Target, a ribosomal protein eL8/eL30/eS12/Gadd45 domain-containing protein from Staphylococcus felis: MNHQSFLNFLGIAMRAGKVKTGEAVILTELKKKQLKLVLIAKDASKNTQHQMINKCNTYQIPYRIVCDRFELGNALGKSARVNVGITDQGFAKKLISMIDE

Starting antibody Fv, with heavy (HC) and light (LC) chains each numbered sequentially: VH: DVQLQESGPSLVKPSQTLSLTCSVTGDSITSDSWSWIRKFPGNRLEYMGYVFSDGSARYNPSLKSRISITRDTSKNQYYLDLNSVTTEDTATYYCANFHQEYWGQGTLVTVSA VL: DIVLTQSPATLSVTPGNSVSLSCRASQSVGKDLHWYQQKSHESPRLLIKAASTRASGIPSRFSGSGSGTDFTLSINSVETEDFGMYFCQQMSKFPITFGGGTKLEIK

The predicted pose of the binder on its target:
């Protein structure tokens, strides 16, 4: 994966209004089936990762563990973020292809 | 109850590698990220870096390539290696979990000829 | 790097009085600002997380406020066990940084 290209594209998704952050917000959007992808920071605790993964599996939403919280936050123009939700299928598919490449 | 305990030498010569161990009890080190923090004479604190739950690490750029933070999950321990030390590395070294809810007691390391 | 400036450097107080300690960030840290206490010969102790949330076991006489760049730690009715060093810390941007500290001492 080209790290900078991925983070730049994540920033584009944020500016397009297709990104949600915050655990409570992401859990709410998962329940509504409004998320198409969840990104989880590699430096989140094992318990935090497992809890989010379990929720994604429950609502059948794809997830990827990628980057650290400071990289994710900076790409969004925000402070550190351990969870990032993508609300648009097109952005989600492109981000997944960049991670899996 | 989570407890952290630093161990290692109290005296290191310039140009050598400072190696410290943090022993964690009361929780698995795979359940969190774990930090090294040091306090210089004069009460200045520096966050040195942390090791993630997957064993990868991130380091303060101020330490450049001198720092390595690693772990041994079978011993429930994580480690600090700081290469090419100078007297400016004299400090009290602390281990702590990522959000610093738990701290070790601290160990003073003096770098002197 | 985000610089945290704490003032005053030293604060002398008679037990029973109240005090406020200041922390100012060189750029916004949102609410990702944390306060630690360190007494002589002890390790630091987390007091306040996320600007205003008391950590477990911290007495209600400690409170935090602020967001962005300006933060305050307040101690109502200072007790003798409160004397020592107080540090702020930001975790908004890497590297994580600390303020230079405020020493709280008996008047």
């Amino acid at each position: 994966m080209n790290h900078q290209s991925f983070l730049n594209f994540l920033g584009i998704a944020m500016r397009a209004g297709k990104v949600k952050t915050g655990e409570a917000v992401i859990l709410t959007e998962l329940k509504k089936k409004q998320l198409k992808l969840v990104l989880i920071a590699k430096d989140a605790s094992k318990n935090t990762q497992h809890q989010m993964i379990n929720k994604c599996n429950t609502y059948q939403i794809p997830y990827r563990i990628v980057c650290d919280r400071f990289e994710l936050g900076n790409a969004l123009g925000k402070s550190a973020r351990v969870n990032v939700g993508i609300t648009d299928q097109g952005f989600a598919k492109k981000l997944i292809s960049m991670i899996d490449e | 109850d989570v407890q952290l305990q630093e161990s290692g030498p109290s005296l290191v010569k310039p140009s050598q590698t400072l190696s410290l161990t943090c022993s964690v009890t009361g929780d698995s080190i795979t359940s969190d990220s774990w930090s090294w923090i040091r306090k210089f004479p004069g009460n200045r604190l520096e966050y040195m870096g942390y090791v993630f739950s997957d064993g990868s690490a991130r380091y303060n750029p101020s330490l450049k390539s001198r720092i390595s933070i690693t772990r041994d999950t079978s011993k429930n321990q994580y480690y600090l290696d700081l290469n090419s030390v100078t007297t400016e590395d004299t400090a009290t070294y602390y281990c702590a979990n990522f959000h610093q809810e738990y701290w070790g007691q601290g160990t003073l390391v003096t770098v002197s000829a | 790097d985000i610089v945290l400036t704490q003032s005053p450097a030293t604060l002398s107080v008679t037990p029973g009085n109240s005090v406020s300690l200041s922390c100012r960030a060189s750029q916004s840290v949102g609410k990702d600002l944390h306060w630690y206490q360190q007494k002589s010969h002890e390790s630091p102790r987390l007091l306040i997380k996320a600007a205003s949330t008391r950590a477990s076991g911290i007495p209600s006489r400690f409170s935090g406020s602020g967001s962005g760049t300006d933060f305050t730690l307040s101690i109502n009715s200072v007790e003798t066990e409160d004397f020592g060093m107080y540090f702020c810390q930001q975790m908004s941007k890497f590297p994580i940084t600390f303020g230079g500290g405020t020493k709280l001492e008996i008047k």

All structures and effects on binding here are a prediction model's presumably reasonable guesses, and none has been measured.

## Variant 1

The starting design is the first template. What does HC Tyr50His/Arg58Gln, in CDR-H2, do to it?

Result: Predicted affinity decreases sharply. In the template, HC Tyr50 hydrogen-bonds to target Asp43, HC Arg58 forms a salt bridge with target Asp68, and both lie against target Phe70. The variant cannot be placed reliably, perhaps because a smaller ring and a neutral amide cannot maintain these contacts.

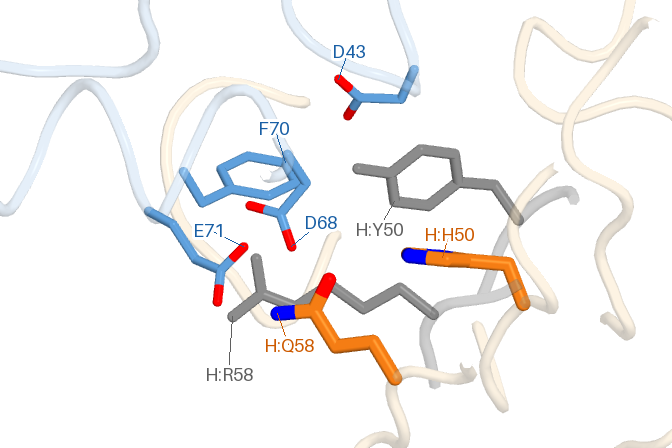
HC Tyr50His/Arg58Gln, with old side chains gray, new ones orange, and target Asp43, Asp68, Phe70 and Glu71 blue. In every panel, a dashed line is a polar contact in that particular model; only those that persist from model to model count as bonds in the text.

## Variant 2

HC Arg58Tyr/Phe98Lys moves a positive charge from CDR-H2 to CDR-H3. How does it fare?

Result: It scores far below the template. The charge that pairs with target Asp68 is gone, as is the HC Phe98 ring resting against target Arg69 and Phe70. No trustworthy complex emerges, and either loss could be responsible.

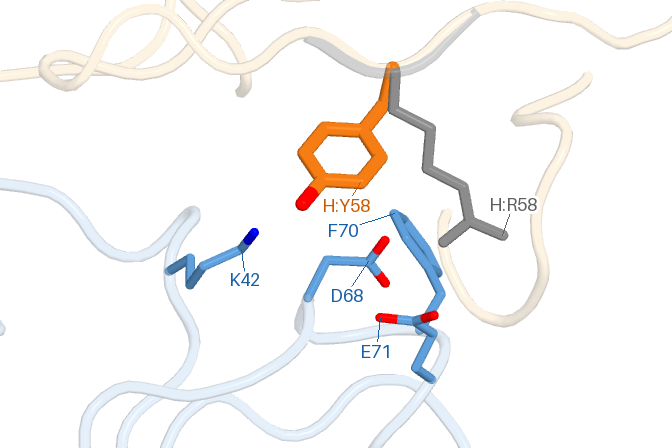
HC Arg58Tyr, overlaid on the template's pose, near target Asp68, Phe70 and Glu71.

## Variant 3

What follows from placing two aliphatic side chains in CDR-H2 with HC Phe52Leu/Ser53Ile?

Result: The calculation favors the pair, which becomes the template. HC Leu52 keeps the ring's contacts with target Lys42 and Asp43, though not Asp68. Where HC Ser53 only grazes the surface, Ile53 settles against target Ser45. That added packing may explain the gain, but neither mutation is tested alone.

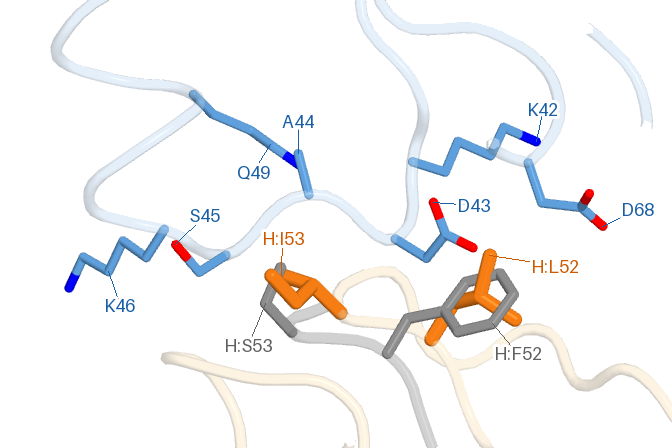
HC Phe52Leu/Ser53Ile beside target Lys42, Asp43, Ser45 and Asp68.

## Variant 4

HC Ile53Met/LC Ile96Ala lengthens a CDR-H2 side chain and shortens one in CDR-L3. What happens?

Result: Predicted affinity decreases. HC Met53 still meets target Ser45, but LC Ala96 loses the contact isoleucine makes with target Phe70. Reduced hydrophobic cover for that ring is the likelier cause.

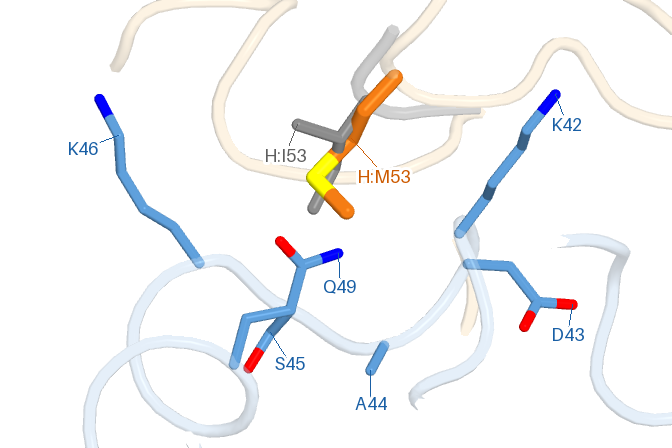
HC Ile53Met near target Lys42, Ser45 and Lys46.

## Variant 5

How does HC Ser31Ile/Asp54Arg, spanning CDR-H1 and CDR-H2, compare with the template?

Result: By the model, it is far less likely to bind. HC Ser31 shares a backbone hydrogen bond with target Lys46 in the template, and HC Asp54 pairs with target Lys42. The variant's placement is uncertain, but arginine would plausibly turn that charge attraction into repulsion.

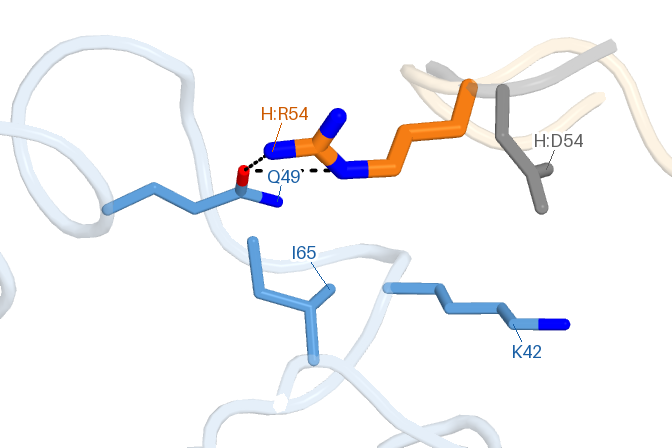
HC Asp54Arg with target Lys42, Gln49 and Ile65.

## Variant 6

What is the effect of LC Gly30Glu/Ser92Ala, in CDR-L1 and CDR-L3?

Result: Predicted affinity increases greatly, and this becomes the template. LC Gly30 has no lasting contact, whereas Glu30 forms a salt bridge with target Arg81 and hydrogen-bonds to the backbone and side chain of target Ser79. LC Ala92 keeps the backbone hydrogen bond to target Ala80 and adds packing against Ser79. The glutamate looks like the larger contributor, though both may help hold this loop.

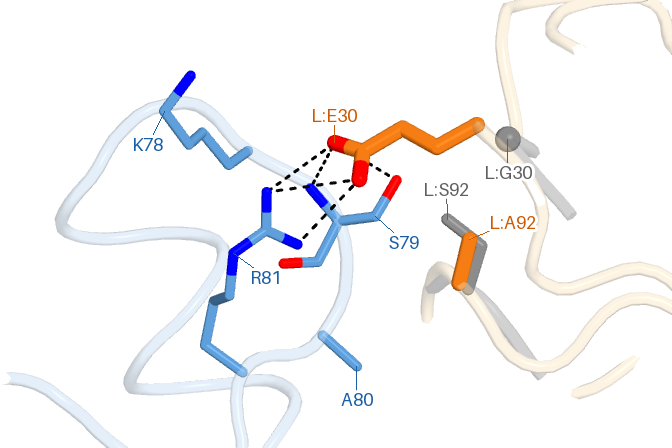
LC Gly30Glu/Ser92Ala beside target Lys78, Ser79, Ala80 and Arg81.

## Variant 7

HC His99Tyr/LC Phe94Leu alters both CDR3 loops. Which way does the prediction move?

Result: The variant scores below the template. HC Tyr99 gains a hydrogen bond to target Arg69, which histidine only brushes, and LC Leu94 still touches target Phe70. These contacts leave the decline unexplained.

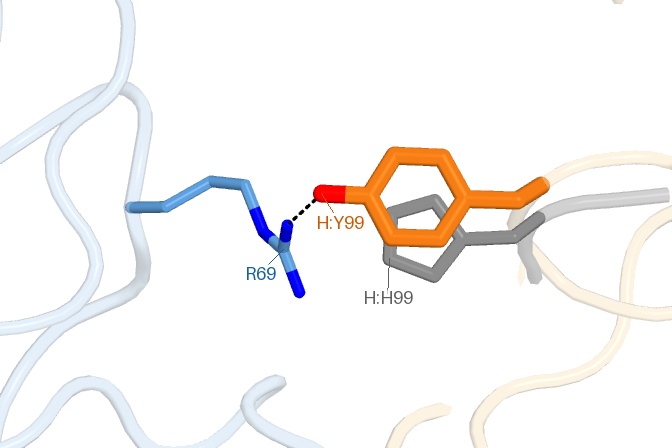
HC His99Tyr next to target Arg69.

## Variant 8

What if each CDR3 loop receives an arginine, through HC Phe98Arg/LC Lys93Arg?

Result: The calculation strongly disfavors this. The template's LC Lys93 hydrogen-bonds to target Asn74 and the backbone of Lys78, but the variant yields no dependable structure for comparison. As in variant 2, a positive charge at HC 98 may sit poorly beside target Arg69.

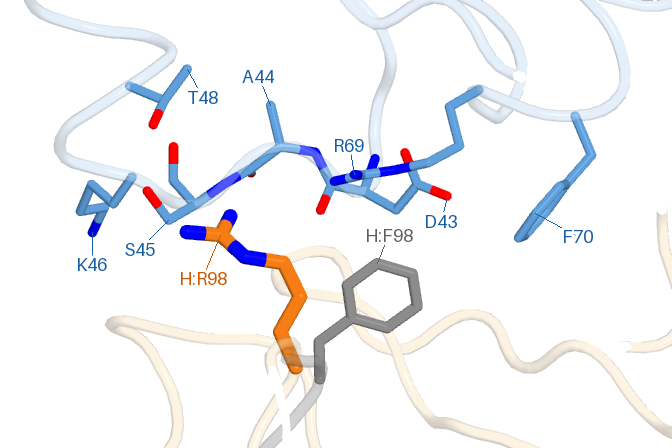
HC Phe98Arg, overlaid on the template's pose, near target Asp43, Arg69 and Phe70.

## Variant 9

HC Tyr50Leu/LC Phe94Trp removes a CDR-H2 ring and enlarges one in CDR-L3. How does it score?

Result: It falls far below the template. HC Leu50 loses tyrosine's hydrogen bond to target Asp43 and its packing against Asp43 and Phe70. Contacts with target Lys42 and Lys46 also lapse elsewhere. LC Trp94 stays against target Phe70, so suspicion falls mainly on the leucine.

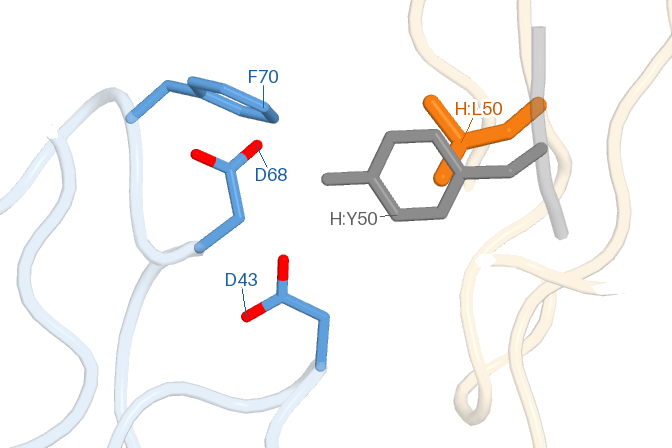
HC Tyr50Leu with target Asp43, Asp68 and Phe70.

## Variant 10

What comes of HC Arg58Lys/LC Ala92Tyr, in CDR-H2 and CDR-L3?

Result: Predicted affinity drops steeply. The model finds no convincing arrangement, so the reasons are tentative. Lysine keeps the charge but may not meet target Asp68 as arginine does, while tyrosine may crowd the close approach of LC 92 to target Ser79 and Ala80.

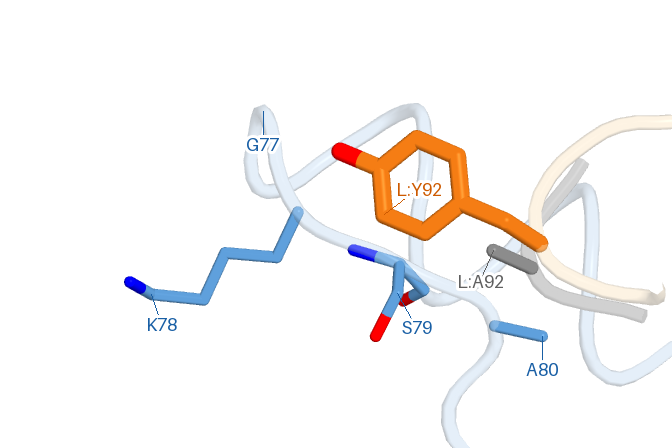
LC Ala92Tyr beside target Gly77, Lys78, Ser79 and Ala80.

## Variant 11

How does the CDR-L3 tryptophan fare alongside a CDR-H3 mutation, in HC Gln100Gly/LC Phe94Trp?

Result: This variant scores above the template and replaces it. LC Trp94 offers target Phe70 a broader ring, while HC 100 has no stable target contact before or after. Elsewhere, HC Asp27 gains a salt bridge to target Lys46, HC Leu52 reaches target Asp68, and HC Ile53 moves from target Ser45 to Lys42. HC Ser31 loses its backbone bond, and HC Arg58 its packing against target Asp68.

Either the larger ring or glycine's flexibility could drive this resettling. Tryptophan's acceptance here further implicates HC Tyr50Leu in variant 9.

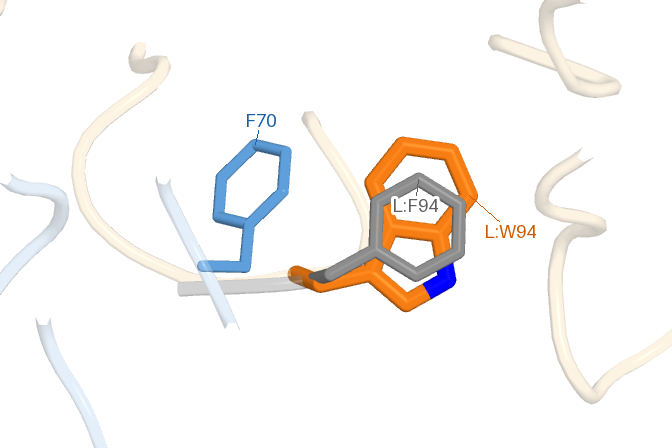
LC Phe94Trp next to target Phe70.

## Variant 12

HC Leu52Ala/LC Trp94Phe trims CDR-H2 and restores the original CDR-L3 ring. What is the outcome?

Result: The model rates it less likely to bind. HC Ala52 reaches only target Asp43, giving up Lys42 and Asp68, while LC Phe94 still meets target Phe70. Some earlier contacts return, but HC Asp27 loses its salt bridge, and HC Ile53 and Asp54 stop packing against target Lys42. Either smaller side chain could contribute.

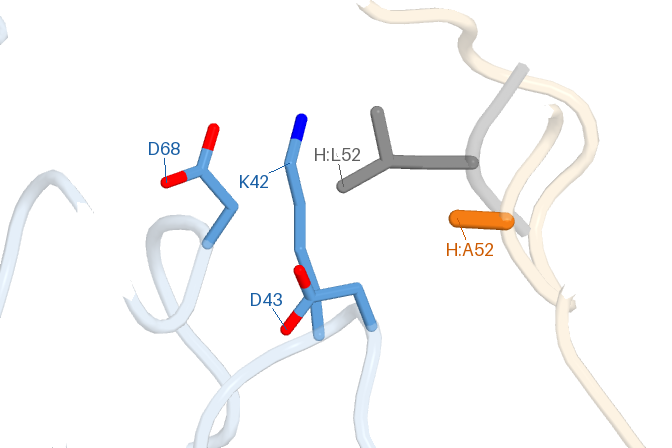
HC Leu52Ala with target Lys42, Asp43 and Asp68.

## Variant 13

What do two more acidic residues in CDR-H2 bring, with HC Ile53Asp/Arg58Glu?

Result: They are heavily disfavored by the calculation. HC Glu58 replaces a salt bridge with a negative charge near target Asp68 and Glu71, which probably repel it. The antibody shifts, and although HC Asp53 pairs with target Lys46, HC Asp27 loses that same partner.

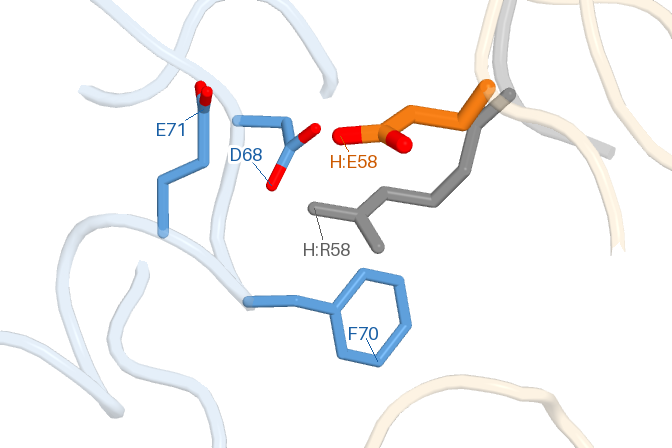
HC Arg58Glu near target Asp68, Phe70 and Glu71.

## Variant 14

And what of glutamates in CDR-H1 and CDR-H3, from HC Ser33Glu/Phe98Glu?

Result: Predicted affinity decreases greatly. HC Glu33 presses against target Asp43, which serine only skims. HC Glu98 forms a salt bridge with target Arg69 but also lies near Asp43. Clustering acids and removing the ring probably cost more than the new bridge returns.

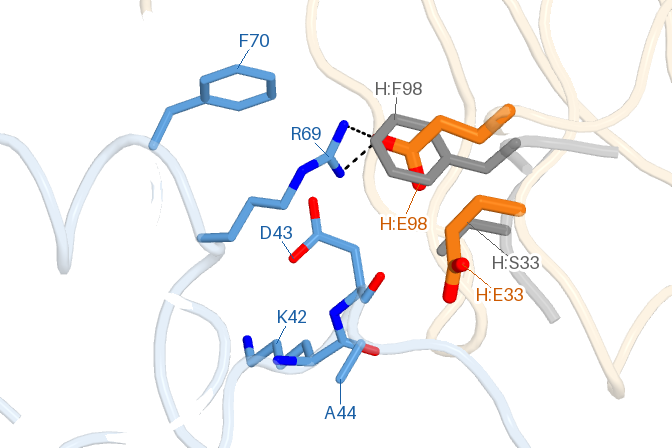
HC Ser33Glu/Phe98Glu beside target Asp43, Arg69 and Phe70.

## Variant 15

HC Phe98Tyr/LC Glu30Asp makes conservative changes in CDR-H3 and CDR-L1. How does it compare?

Result: It scores far below the template. HC Tyr98 retains its packing and adds hydrogen bonds to target Asp43 and Arg69. The shorter LC Asp30 keeps its bonds to target Ser79 and Arg81 but no longer packs against Ser79. The contacts do not account for so large a fall, and extra hydrogen bonds evidently guarantee no gain.

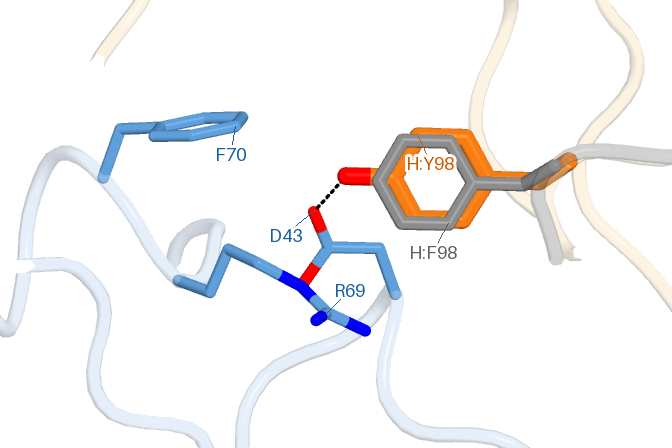
HC Phe98Tyr with target Asp43, Arg69 and Phe70.

## Variant 16

What does HC Tyr50Ile/Asp54Glu change in CDR-H2?

Result: Binding becomes much less likely, by the model. Like leucine before it, HC Ile50 fails to hold target Asp43 or Phe70. HC Glu54 still touches target Lys42 but loses the salt bridge, suggesting that length matters here as well as charge.

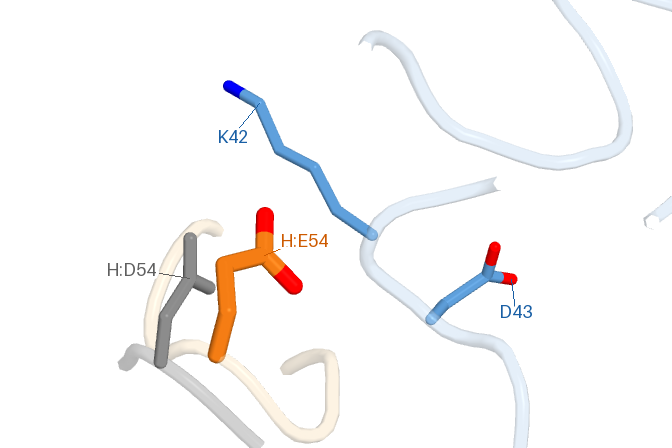
HC Asp54Glu near target Lys42 and Asp43, with the template overlaid on the variant's pose.

## Variant 17

HC Asp27Ser/Leu52Arg makes CDR-H1 and CDR-H2 more positive. What follows?

Result: The calculation disfavors it. HC Ser27 gives up the salt bridge to target Lys46. HC Arg52 gains one with target Asp68 but brings its charge close to target Lys42, which parts from HC Asp54. Two lost bridges and possible repulsion seem to outweigh the gain.

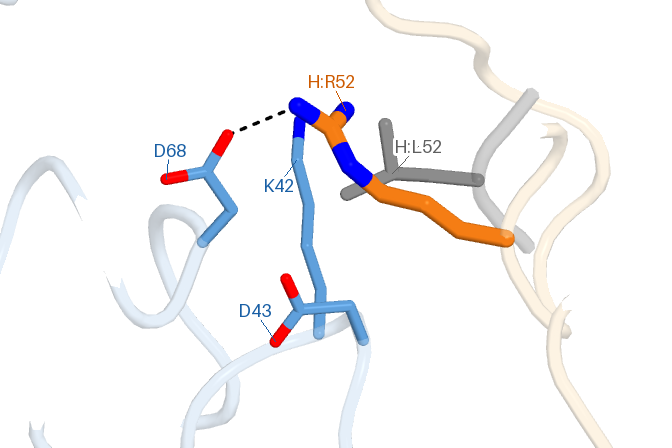
HC Leu52Arg beside target Lys42, Asp43 and Asp68.

## Variant 18

How does HC His99Asn/LC Ala92Val, in the two CDR3 loops, perform?

Result: Predicted affinity decreases. In this template, HC His99 hydrogen-bonds to the backbone of target Asp43 and Ser45, whereas Asn99 makes only glancing contact. LC Val92 keeps the bond to target Ala80 and adds packing against Ser79, so losing histidine is the more apparent cost.

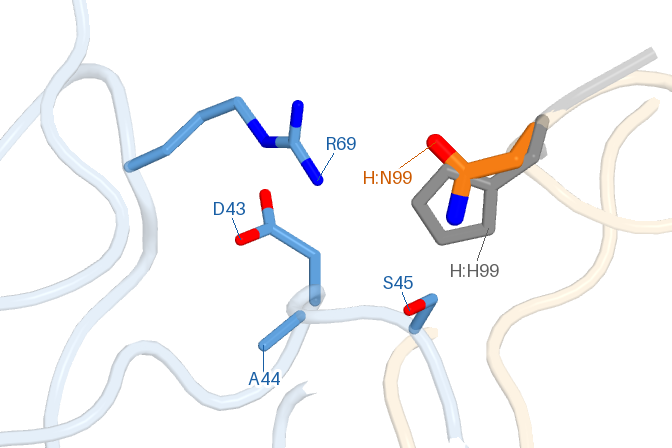
HC His99Asn near target Asp43, Ala44, Ser45 and Arg69.

## What this target wants

The best design is variant 11, which scores far above the start and carries HC Phe52Leu/Ser53Ile/Gln100Gly and LC Gly30Glu/Ser92Ala/Phe94Trp.

Its sequence: VH: DVQLQESGPSLVKPSQTLSLTCSVTGDSITSDSWSWIRKFPGNRLEYMGYVLIDGSARYNPSLKSRISITRDTSKNQYYLDLNSVTTEDTATYYCANFHGEYWGQGTLVTVSA VL: DIVLTQSPATLSVTPGNSVSLSCRASQSVEKDLHWYQQKSHESPRLLIKAASTRASGIPSRFSGSGSGTDFTLSINSVETEDFGMYFCQQMAKWPITFGGGTKLEIK

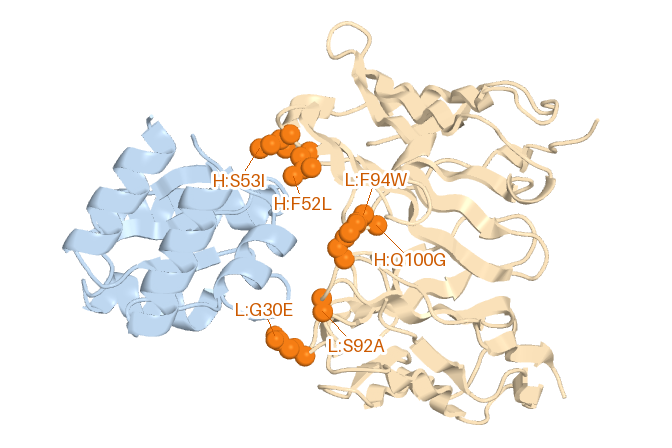
The whole final complex, with the target pale blue, the antibody pale orange and side chains that differ from the start as orange spheres.

Because mutations come in pairs, preferences at single positions are inferences. The predictions favor surrounding target Phe70 with large side chains: HC Tyr50, LC Trp94 and LC Ile96. The tyrosine also hydrogen-bonds to target Asp43, which aliphatic side chains cannot do.

They favor matched charges around this center, with HC Arg58 facing target Asp68, and HC Asp54, HC Asp27 and LC Glu30 facing target Lys42, Lys46 and Arg81 respectively. Where the target mixes positive and negative charges, they prefer nonpolar packing from HC Leu52, Ile53 and Phe98. The target's backbone is held by the HC His99 side chain and by the backbone of a small residue at LC 92.

The predictions argue against removing the HC 50 tyrosine, reversing charge at HC 54 or 58, placing charge at HC 52 or 98, shrinking LC 96 and enlarging LC 92. Even swaps that preserve a salt bridge's charge deserve caution, since each appears in a variant that scores far below its template.